A binder for this bacterial DUF7673 domain-containing protein has to cover a chemically mixed surface. The site is built from helices and the loops between them, and it sets acidic side chains beside aromatic rings, aliphatic groups and arginines. The problem is to cover the nonpolar parts without leaving polar groups stripped of water and short of partners. Every structure here is predicted, and every effect on binding is judged from those predictions, with nothing measured.

Target sequence: MQENERIALERLLDHADGLSGQSCYVADFLLAWWNAEECGGFDLTKLWALDTAIAADVVTVTGLISRVHQYPDTLGYGPRFNQLIRAWRAPAIA

Starting minibinder, 79 residues: SAAERQRLINELQRIRNRAGREAIILEEETFTMSPEDAAEARELMERLGVEPPPALFVPGEDGYRADPEAWDELLRRLQ

Co-folded model of the target and the binder:
Amino acid sequence: MQENERIALERLLDHADGLSGQSCYVADFLLAWWNAEECGGFDLTKLWALDTAIAADVVTVTGLISRVHQYPDTLGYGPRFNQLIRAWRAPAIA
Amino acid sequence: SAAERQRLINELQRIRNRAGREAIILEEETFTMSPEDAAEARELMERLGVEPPPALFVPGEDGYRADPEAWDELLRRLQ
Repeated sequence: MQENERIALERLLDHADGLSGQSCYVADFLLAWWNAEECGGFDLTKLWALDTAIAADVVTVTGLISRVHQYPDTLGYGPRFNQLIRAWRAPAIA
Repeated sequence: SAAERQRLINELQRIRNRAGREAIILEEETFTMSPEDAAEARELMERLGVEPPPALFVPGEDGYRADPEAWDELLRRLQ
């Protein structure tokens, strides 16, 4: 994993910790990598709803995924993705 | 080959993520594997030359229960 790819991934994870509509789209992107079958895919047109810097990070991380052929857990991001799953894929209480 | 080995490891990781999703959400102590997932995991482990850890295949009512730490140790060891 290149340094710029690591930085981009960590910025996306930090943004996905937010509660905005863009945070939701970033989470959808990351969880599609973790398990699209169980967590849903990512609608590519959602890139149009992202700030330019966030969309650029999505493109950078897509390049990482296409090159390394590994899940985020294998890259050492298991605990961060567990938090993401709980935040964005748990059933609503109310 | 190295590419083929990585593909098998990725398939194991995919099964782990499928089995673990609900337990991660509910903060349960063990993952649940369907009989189909367990059979696929055993086959992948055999092809990788790894003895299936008993802690991943604890019989339950509708399949198997698996220790998440044993899953993560196995996958770390395969890297």

The starting model lays the binder's first helix across the site. Its Asn10 and Gln13 lie against target Tyr71, while its Arg14, Arg16 and Arg18 pair with target carboxylates. Binder Asn17 and Arg21 meet target Trp34, and binder Ile24 and Ile25 meet target Ile85. This design is the first running best. All substitutions are in the binder, and each variant is made from the running best and compared with it.

The first variant is p.Gln6Lys, and predicted binding is weakened relative to the running best. Binder Gln6, early in the first helix, only grazes target His69 and Gln70. With lysine's longer, positively charged side chain there, the complex can no longer be modelled reliably. So light an original contact does not explain the loss, and the substitution is dropped.

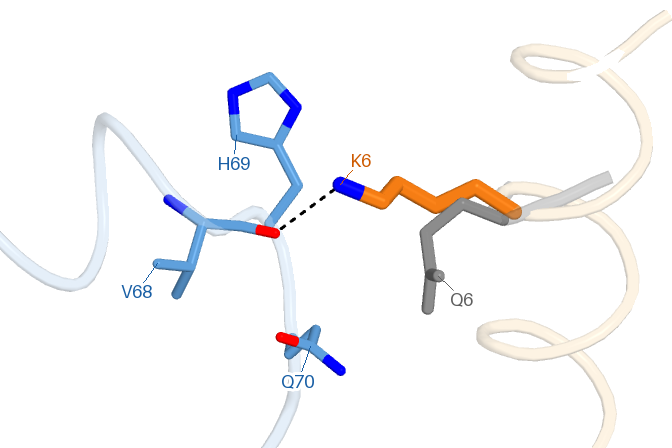
Close-up of p.Gln6Lys near target Val68, His69 and Gln70, with the old side chain gray, the new one orange and target residues blue. The close-ups each come from a single predicted structure, whose polar contacts are dashed; only those that persist from model to model count as bonds in the text.

Given p.Asn17His, the model expects binding that is essentially unaltered. Binder Asn17, midway along the first helix, rests on target Trp34 and hydrogen-bonds to its backbone and to target Asp73. Histidine keeps these bonds, adds another to Trp34 and spreads its ring against target Asn35 and Tyr71. Elsewhere, binder Gln13 and Gln79 gain hydrogen bonds, but binder Arg16 and Arg18 lose their salt bridges and Arg21 leaves target Trp34. Gains and losses plausibly cancel, and the starting design stays.

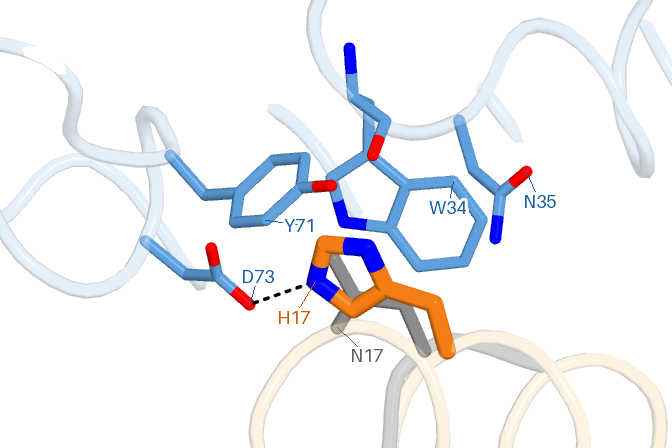
Close-up of p.Asn17His with target Trp34, Asn35, Tyr71 and Asp73.

After p.Ile25Leu, predicted binding to the target is reduced. Binder Ile25, near the end of the first helix, sits against target Ile85, Arg89 and Ala90. Leucine has the same size but branches one carbon farther out, and it yields no dependable arrangement of the complex. This patch may be sensitive to shape as well as hydrophobicity, so isoleucine stays.

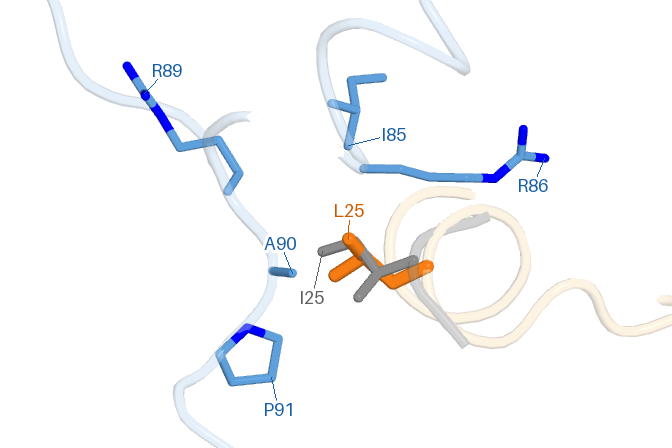
Close-up of p.Ile25Leu with target Ile85, Arg89 and Ala90.

The combination of p.Gln6Lys, p.Asn17His and p.Leu75Phe is predicted to be unfavorable for binding. Binder Leu75, in the third helix, has no persistent target contact to lose, and the variant's placement is too uncertain to reveal new ones. The result resembles that of p.Gln6Lys alone, although the share of each substitution is unknown. The variant is set aside.

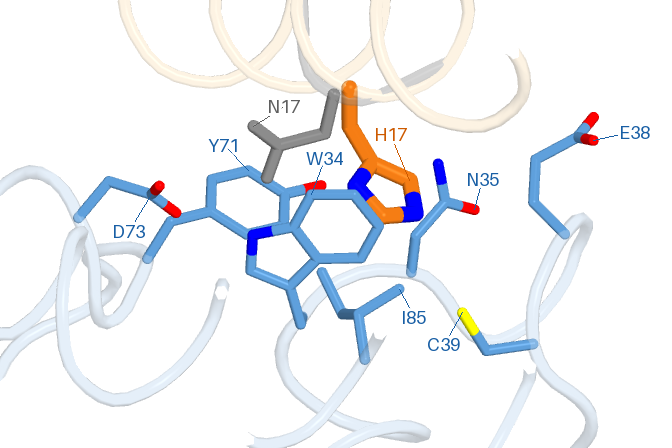
Close-up of p.Asn17His with target Trp34, Tyr71 and Asp73, the variant laid onto the earlier design's pose.

With p.Glu27Gly, predicted binding is greatly weakened. Binder Glu27 lies in the loop after the first helix and leans against target Arg86, an acid beside a base, though without a modelled salt bridge. Glycine removes that side chain and frees the backbone, and no trustworthy complex emerges. Either the lost contact or a looser helix end could be responsible. Glutamate is retained.

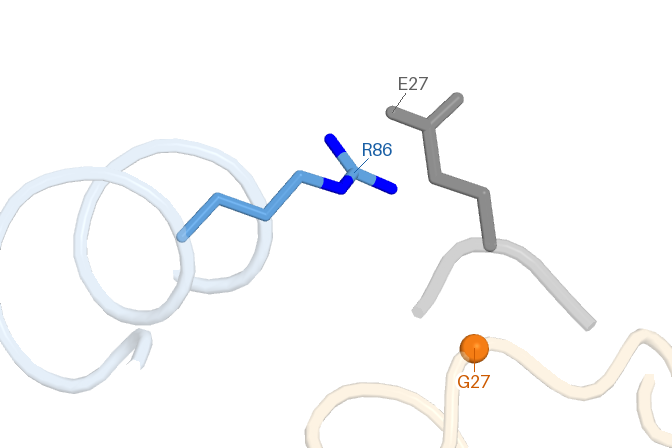
Close-up of p.Glu27Gly with target Arg86, the variant laid onto the earlier design's pose.

Given p.Asn17Tyr, the model expects diminished binding, and it cannot settle how the chains meet. Asparagine and histidine at this binder position both hydrogen-bond to the backbone of target Trp34 and to target Asp73. Tyrosine carries its hydroxyl at the far end of a larger ring, probably too far out to serve the same partners. It is not kept.

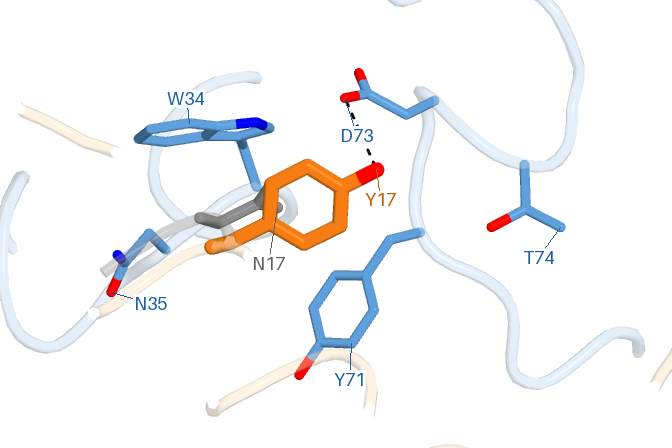
Close-up of p.Asn17Tyr with target Trp34, Asn35, Tyr71 and Asp73.

After p.Arg14Tyr, p.Arg18Asn and p.Gln79Ile together, predicted binding is sharply reduced. In the running best, both binder arginines form salt bridges with target Glu37, Arg18 also lies along target Glu38, and the binder's terminal Gln79 touches target Thr74. The variant has no well-defined bound position. Removing positive charge opposite an acidic patch is a reasonable explanation, but the terminal change cannot be separated from it. None is adopted.

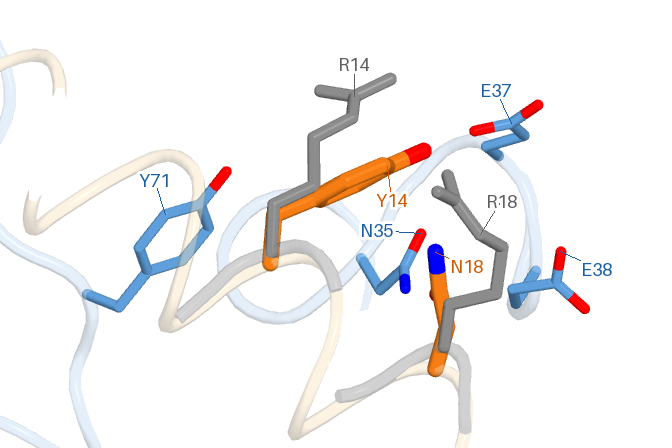
Close-up of p.Arg14Tyr and p.Arg18Asn with target Glu37 and Glu38, the variant laid onto the earlier design's pose.

The set p.Asn17His, p.Leu26Ala and p.Leu75Phe is predicted to be favorable for binding. Binder His17 again bonds to target Trp34 and Asp73 and nestles against Asn35 and Tyr71. Binder Ala26, like the leucine before it, makes no lasting target contact, and Phe75 only brushes target Thr74. Binder Gln6 gains a hydrogen bond to the backbone of target His69, and binder Gln79 gains one to target Gln70. As before, binder Arg16 and Arg18 lose their salt bridges and Arg21 leaves target Trp34.

Since histidine alone is neutral, the gain seems to need at least one of its companions, perhaps through the way the binder's helices settle together. The contacts do not show which. All three substitutions enter the running best.

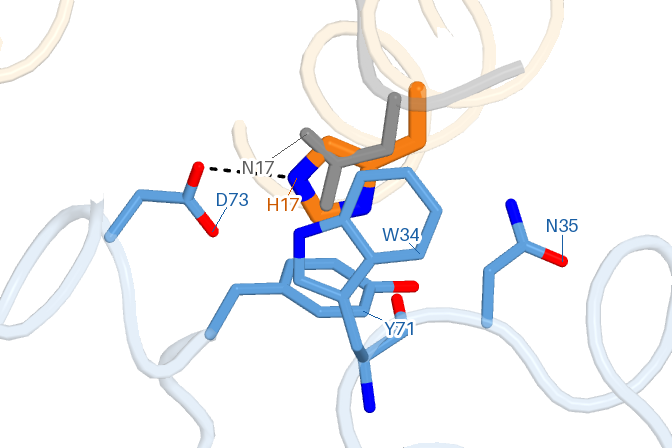
Close-up of p.Asn17His with target Trp34, Asn35, Tyr71 and Asp73.

With p.Arg21Leu, predicted binding is greatly improved relative to the running best. Binder Arg21, a helical turn beyond His17, lies along target Glu38 and hydrogen-bonds to its backbone. Leucine gives up that bond and instead rests against target Trp34 and Ile85. Covering an indole and an aliphatic side chain with hydrocarbon is apparently worth more here than a polar contact, even with an acid close by. This gain belongs to a single substitution, and Leu21 is carried forward.

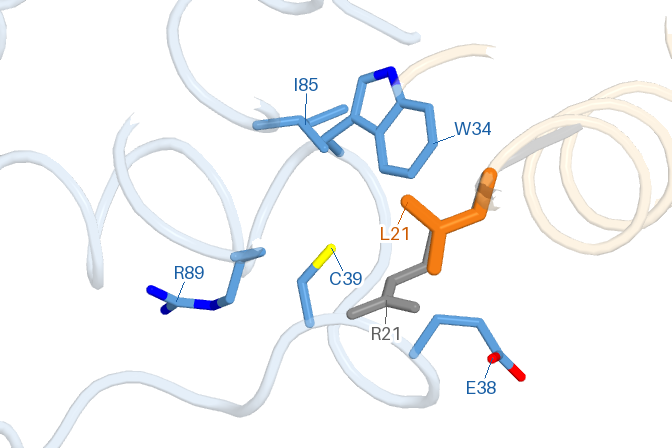
Close-up of p.Arg21Leu with target Trp34, Glu38 and Ile85.

Given p.Gln13His, p.Glu27Gln and p.Gln79His, the model expects diminished binding. Binder His13 reproduces glutamine's contact with target Tyr71 and its hydrogen bond to target Thr74. Binder Gln27 still leans on target Arg86, now without a complementary charge. Binder His79 touches target Gln70 and Thr74 but loses the hydrogen bond to Gln70. The missing charge or the missing bond could account for the decline, and the running best stands.

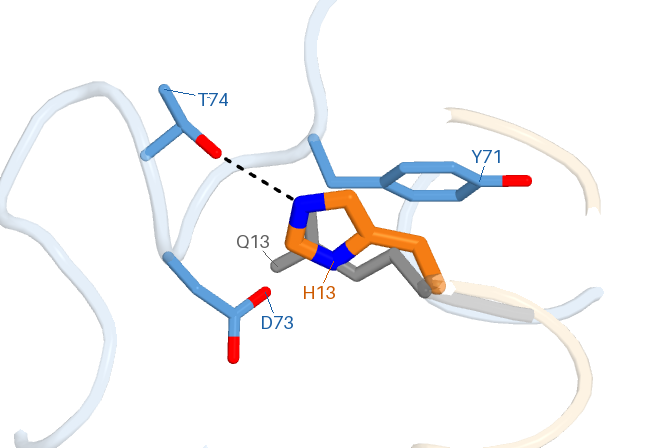
Close-up of p.Gln13His with target Tyr71, Asp73 and Thr74.

After p.Asn10Gly, p.Gln13Leu and p.Leu21Asn, predicted binding falls steeply, and the model offers no credible complex. Glycine removes the binder amide that bonds to the backbone of target His69, and it tends to destabilize a helix. Leucine cannot replace the bond from binder Gln13 to target Thr74. Asparagine puts a polar group where binder Leu21 covers target Trp34 and Ile85. Any of these could contribute, and all are discarded.

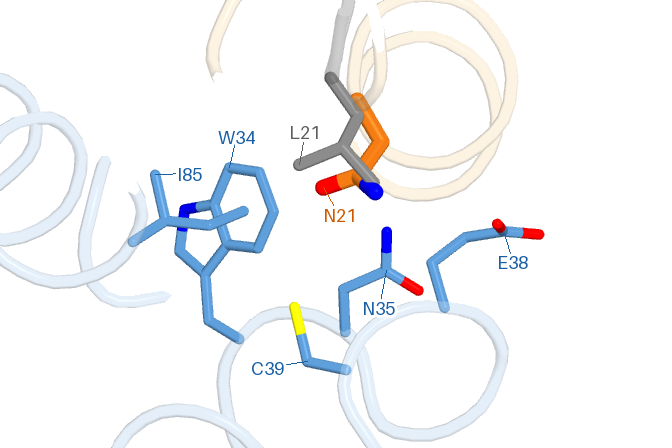
Close-up of p.Leu21Asn with target Trp34, Glu38 and Ile85.

The trio p.Arg14Lys, p.Arg18Gln and p.Ile24Ser is predicted to be strongly unfavorable, with the binder's position left unresolved. Binder Ile24 fits against target Trp34, Asn82 and Ile85 while its backbone bonds to target Arg86. Serine is too small and polar to offer the same surface. Lysine keeps the charge that binder Arg14 presents to target Glu37, but with a different geometry, and glutamine neutralizes the binder residue beside target Glu38. Lost nonpolar cover is a likely cause, though not an isolated one, and the variant is dropped.

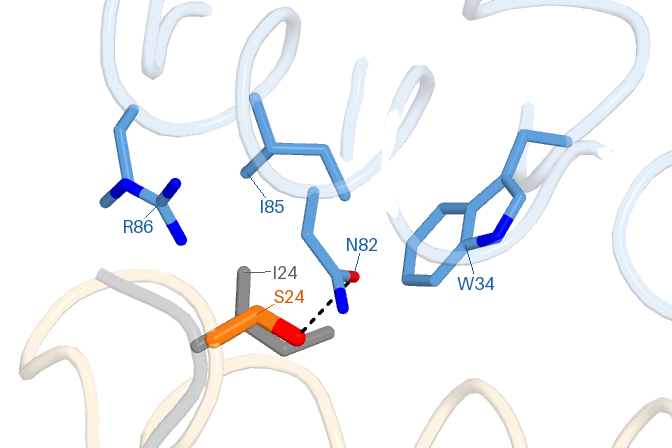
Close-up of p.Ile24Ser with target Trp34, Asn82, Ile85 and Arg86.

With p.Asn10Phe, predicted binding is weakened. Binder Asn10 touches target Tyr71 and hydrogen-bonds to the backbone of target His69. Phenylalanine lies against both residues, but its ring cannot make that bond. The exposed backbone of this target loop seems to prefer a polar partner to added aromatic contact, so asparagine stays.

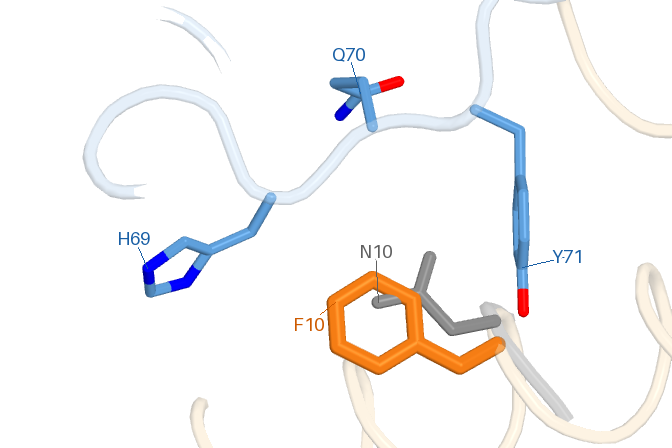
Close-up of p.Asn10Phe with target His69, Gln70 and Tyr71.

Given p.His17Thr, p.Ile24Gln and p.Gln79His, the model expects much diminished binding and finds no reliable placement. Threonine is probably too short to span target Trp34 and Asp73 as binder His17 does. Glutamine at binder position 24 brings an amide to the largely nonpolar patch around target Ile85, and the terminal change replaces the binder's bonding partner for target Gln70. Their separate costs are unknown, and none is kept.

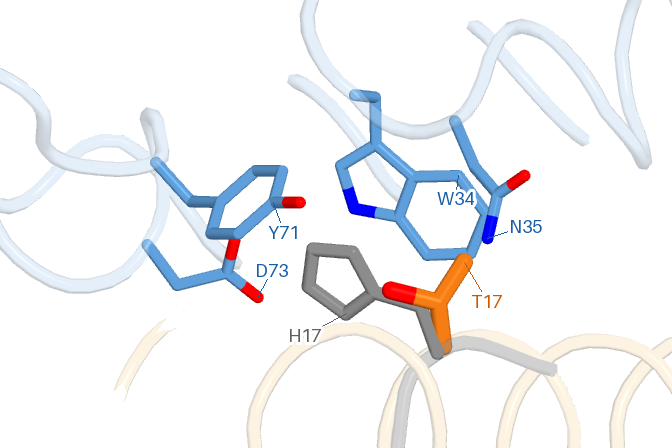
Close-up of p.His17Thr with target Trp34, Tyr71 and Asp73, the variant laid onto the earlier design's pose.

After p.Gln6His, p.Arg14Val and p.Arg18Val, predicted binding is heavily reduced, and the bound arrangement is uncertain. Histidine replaces the binder glutamine bonded to the backbone of target His69. The valines are short, uncharged and poor helix formers, so they cannot stand in for arginines beside target Glu37 and Glu38. Each variant that replaces both binder arginines fares badly, always with another substitution present. The running best is unchanged.

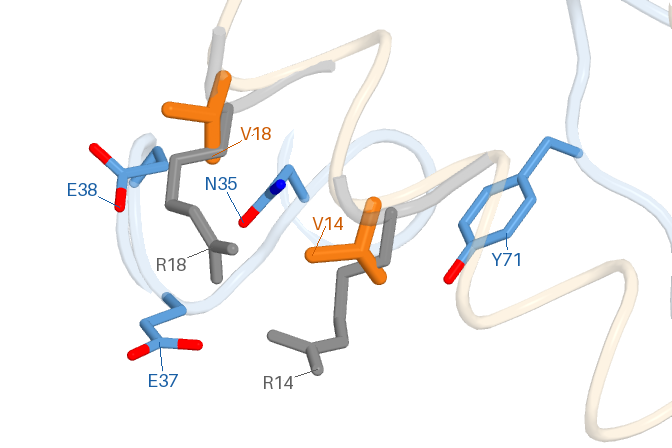
Close-up of p.Arg14Val and p.Arg18Val with target Glu37 and Glu38, the variant laid onto the earlier design's pose.

The combination of p.Gln6Lys, p.Leu21Ile and p.Pro53Asp is predicted to be favorable. Binder Lys6 trades glutamine's bond to the backbone of target His69 for one to the backbone of Val68, while resting against His69. Binder Ile21 keeps target Trp34 and Ile85 covered and also reaches Glu38. Binder Arg18 regains its salt bridge with target Glu37. Position 53, in a binder loop, has no sustained target contact before or after.

Lysine at position 6 is unfavorable in the starting design, so either its effect depends on its surroundings or its companions outweigh it. No single substitution can take the credit, and all three join the running best.

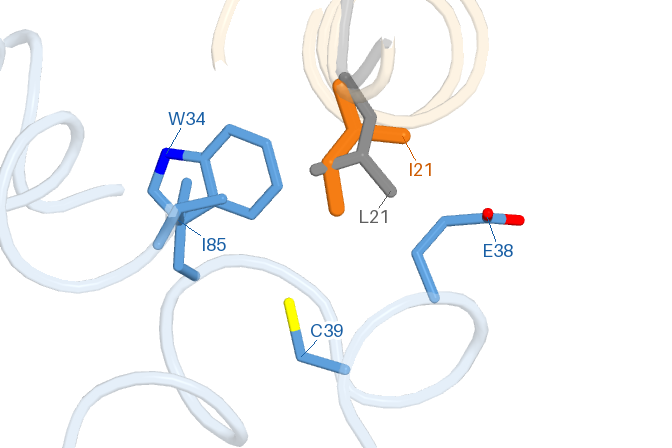
Close-up of p.Leu21Ile with target Trp34, Glu38 and Ile85.

With p.Ile15Val, predicted binding is about unchanged. This first-helix position of the binder makes no regular target contact with either side chain, so trimming a methyl group plausibly matters little. The salt bridge from binder Arg18 to target Glu37 disappears without evident cost, suggesting that this particular pairing is dispensable. The running best keeps Ile15.

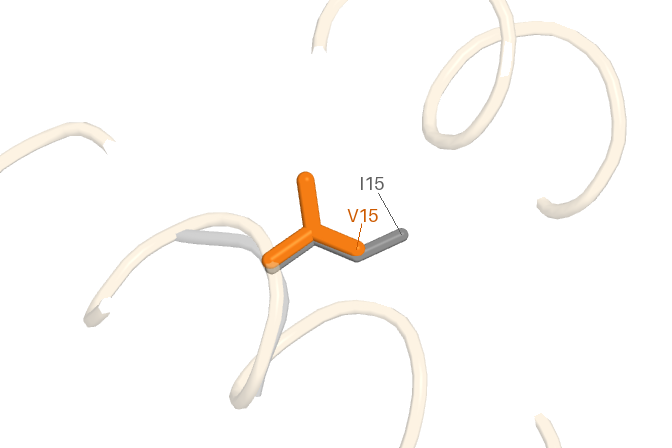
Close-up of p.Ile15Val, with no target residue near enough to be drawn.

Given p.Ile21Leu, p.Ile25Val and p.Glu27Gly, the model expects greatly diminished binding. Binder Leu21 holds target Trp34, Glu38 and Ile85 and adds Ile93. The smaller binder Val25 touches target Ala90 and Ile93 but loses Ile85. Binder Gly27 no longer meets target Arg86, and the salt bridge from binder Arg18 lapses. Leucine at position 21 has already served well, whereas p.Glu27Gly alone causes a large predicted loss in the starting design. Glycine is therefore the leading suspect, possibly along with valine, and the variant is not adopted.

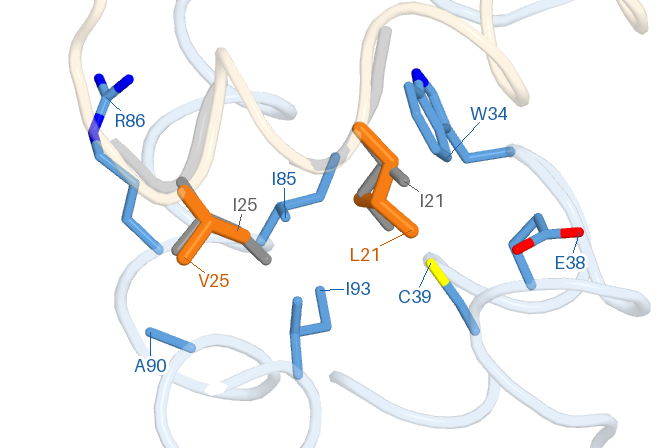
Close-up of p.Ile21Leu and p.Ile25Val with target Trp34, Ile85, Ala90 and Ile93.

The overall best design carries p.Gln6Lys, p.Asn17His, p.Arg21Ile, p.Leu26Ala, p.Pro53Asp and p.Leu75Phe relative to the start. Its interface is modelled with confidence, and it is predicted to bind far better than the starting design.

Final sequence: SAAERKRLINELQRIRHRAGIEAIIAEEETFTMSPEDAAEARELMERLGVEPDPALFVPGEDGYRADPEAWDELFRRLQ

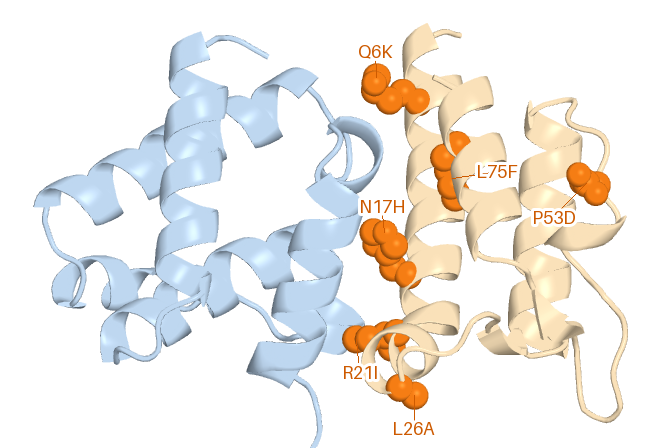
The whole final complex, with the target pale blue, the binder pale orange and the side chains that differ from the start shown as orange spheres.

The predictions favor a binder whose first helix presents an aliphatic cluster to target Trp34, Ile85 and Ala90. That means leucine or isoleucine at binder position 21, the site of the clearest single gain, and isoleucine at 24 and 25. Beside the cluster, position 17 suits a compact hydrogen-bonding residue, histidine or asparagine, that can span target Trp34 and Asp73. Binder Asn10 supplies a polar partner for the backbone of target His69, and glutamate at 27 is favored opposite target Arg86. On evidence from combined substitutions only, the predictions also favor arginines at 14 and 18 facing target Glu37 and Glu38, and glutamine at 79 beside target Gln70. Lysine at 6 appears in the best design but is not helpful in every setting.

The models argue against polar residues in the aliphatic cluster, tyrosine at 17, phenylalanine at 10 and glycine at 27. They also disfavor leucine at 25, where even a change of branching lowers predicted binding.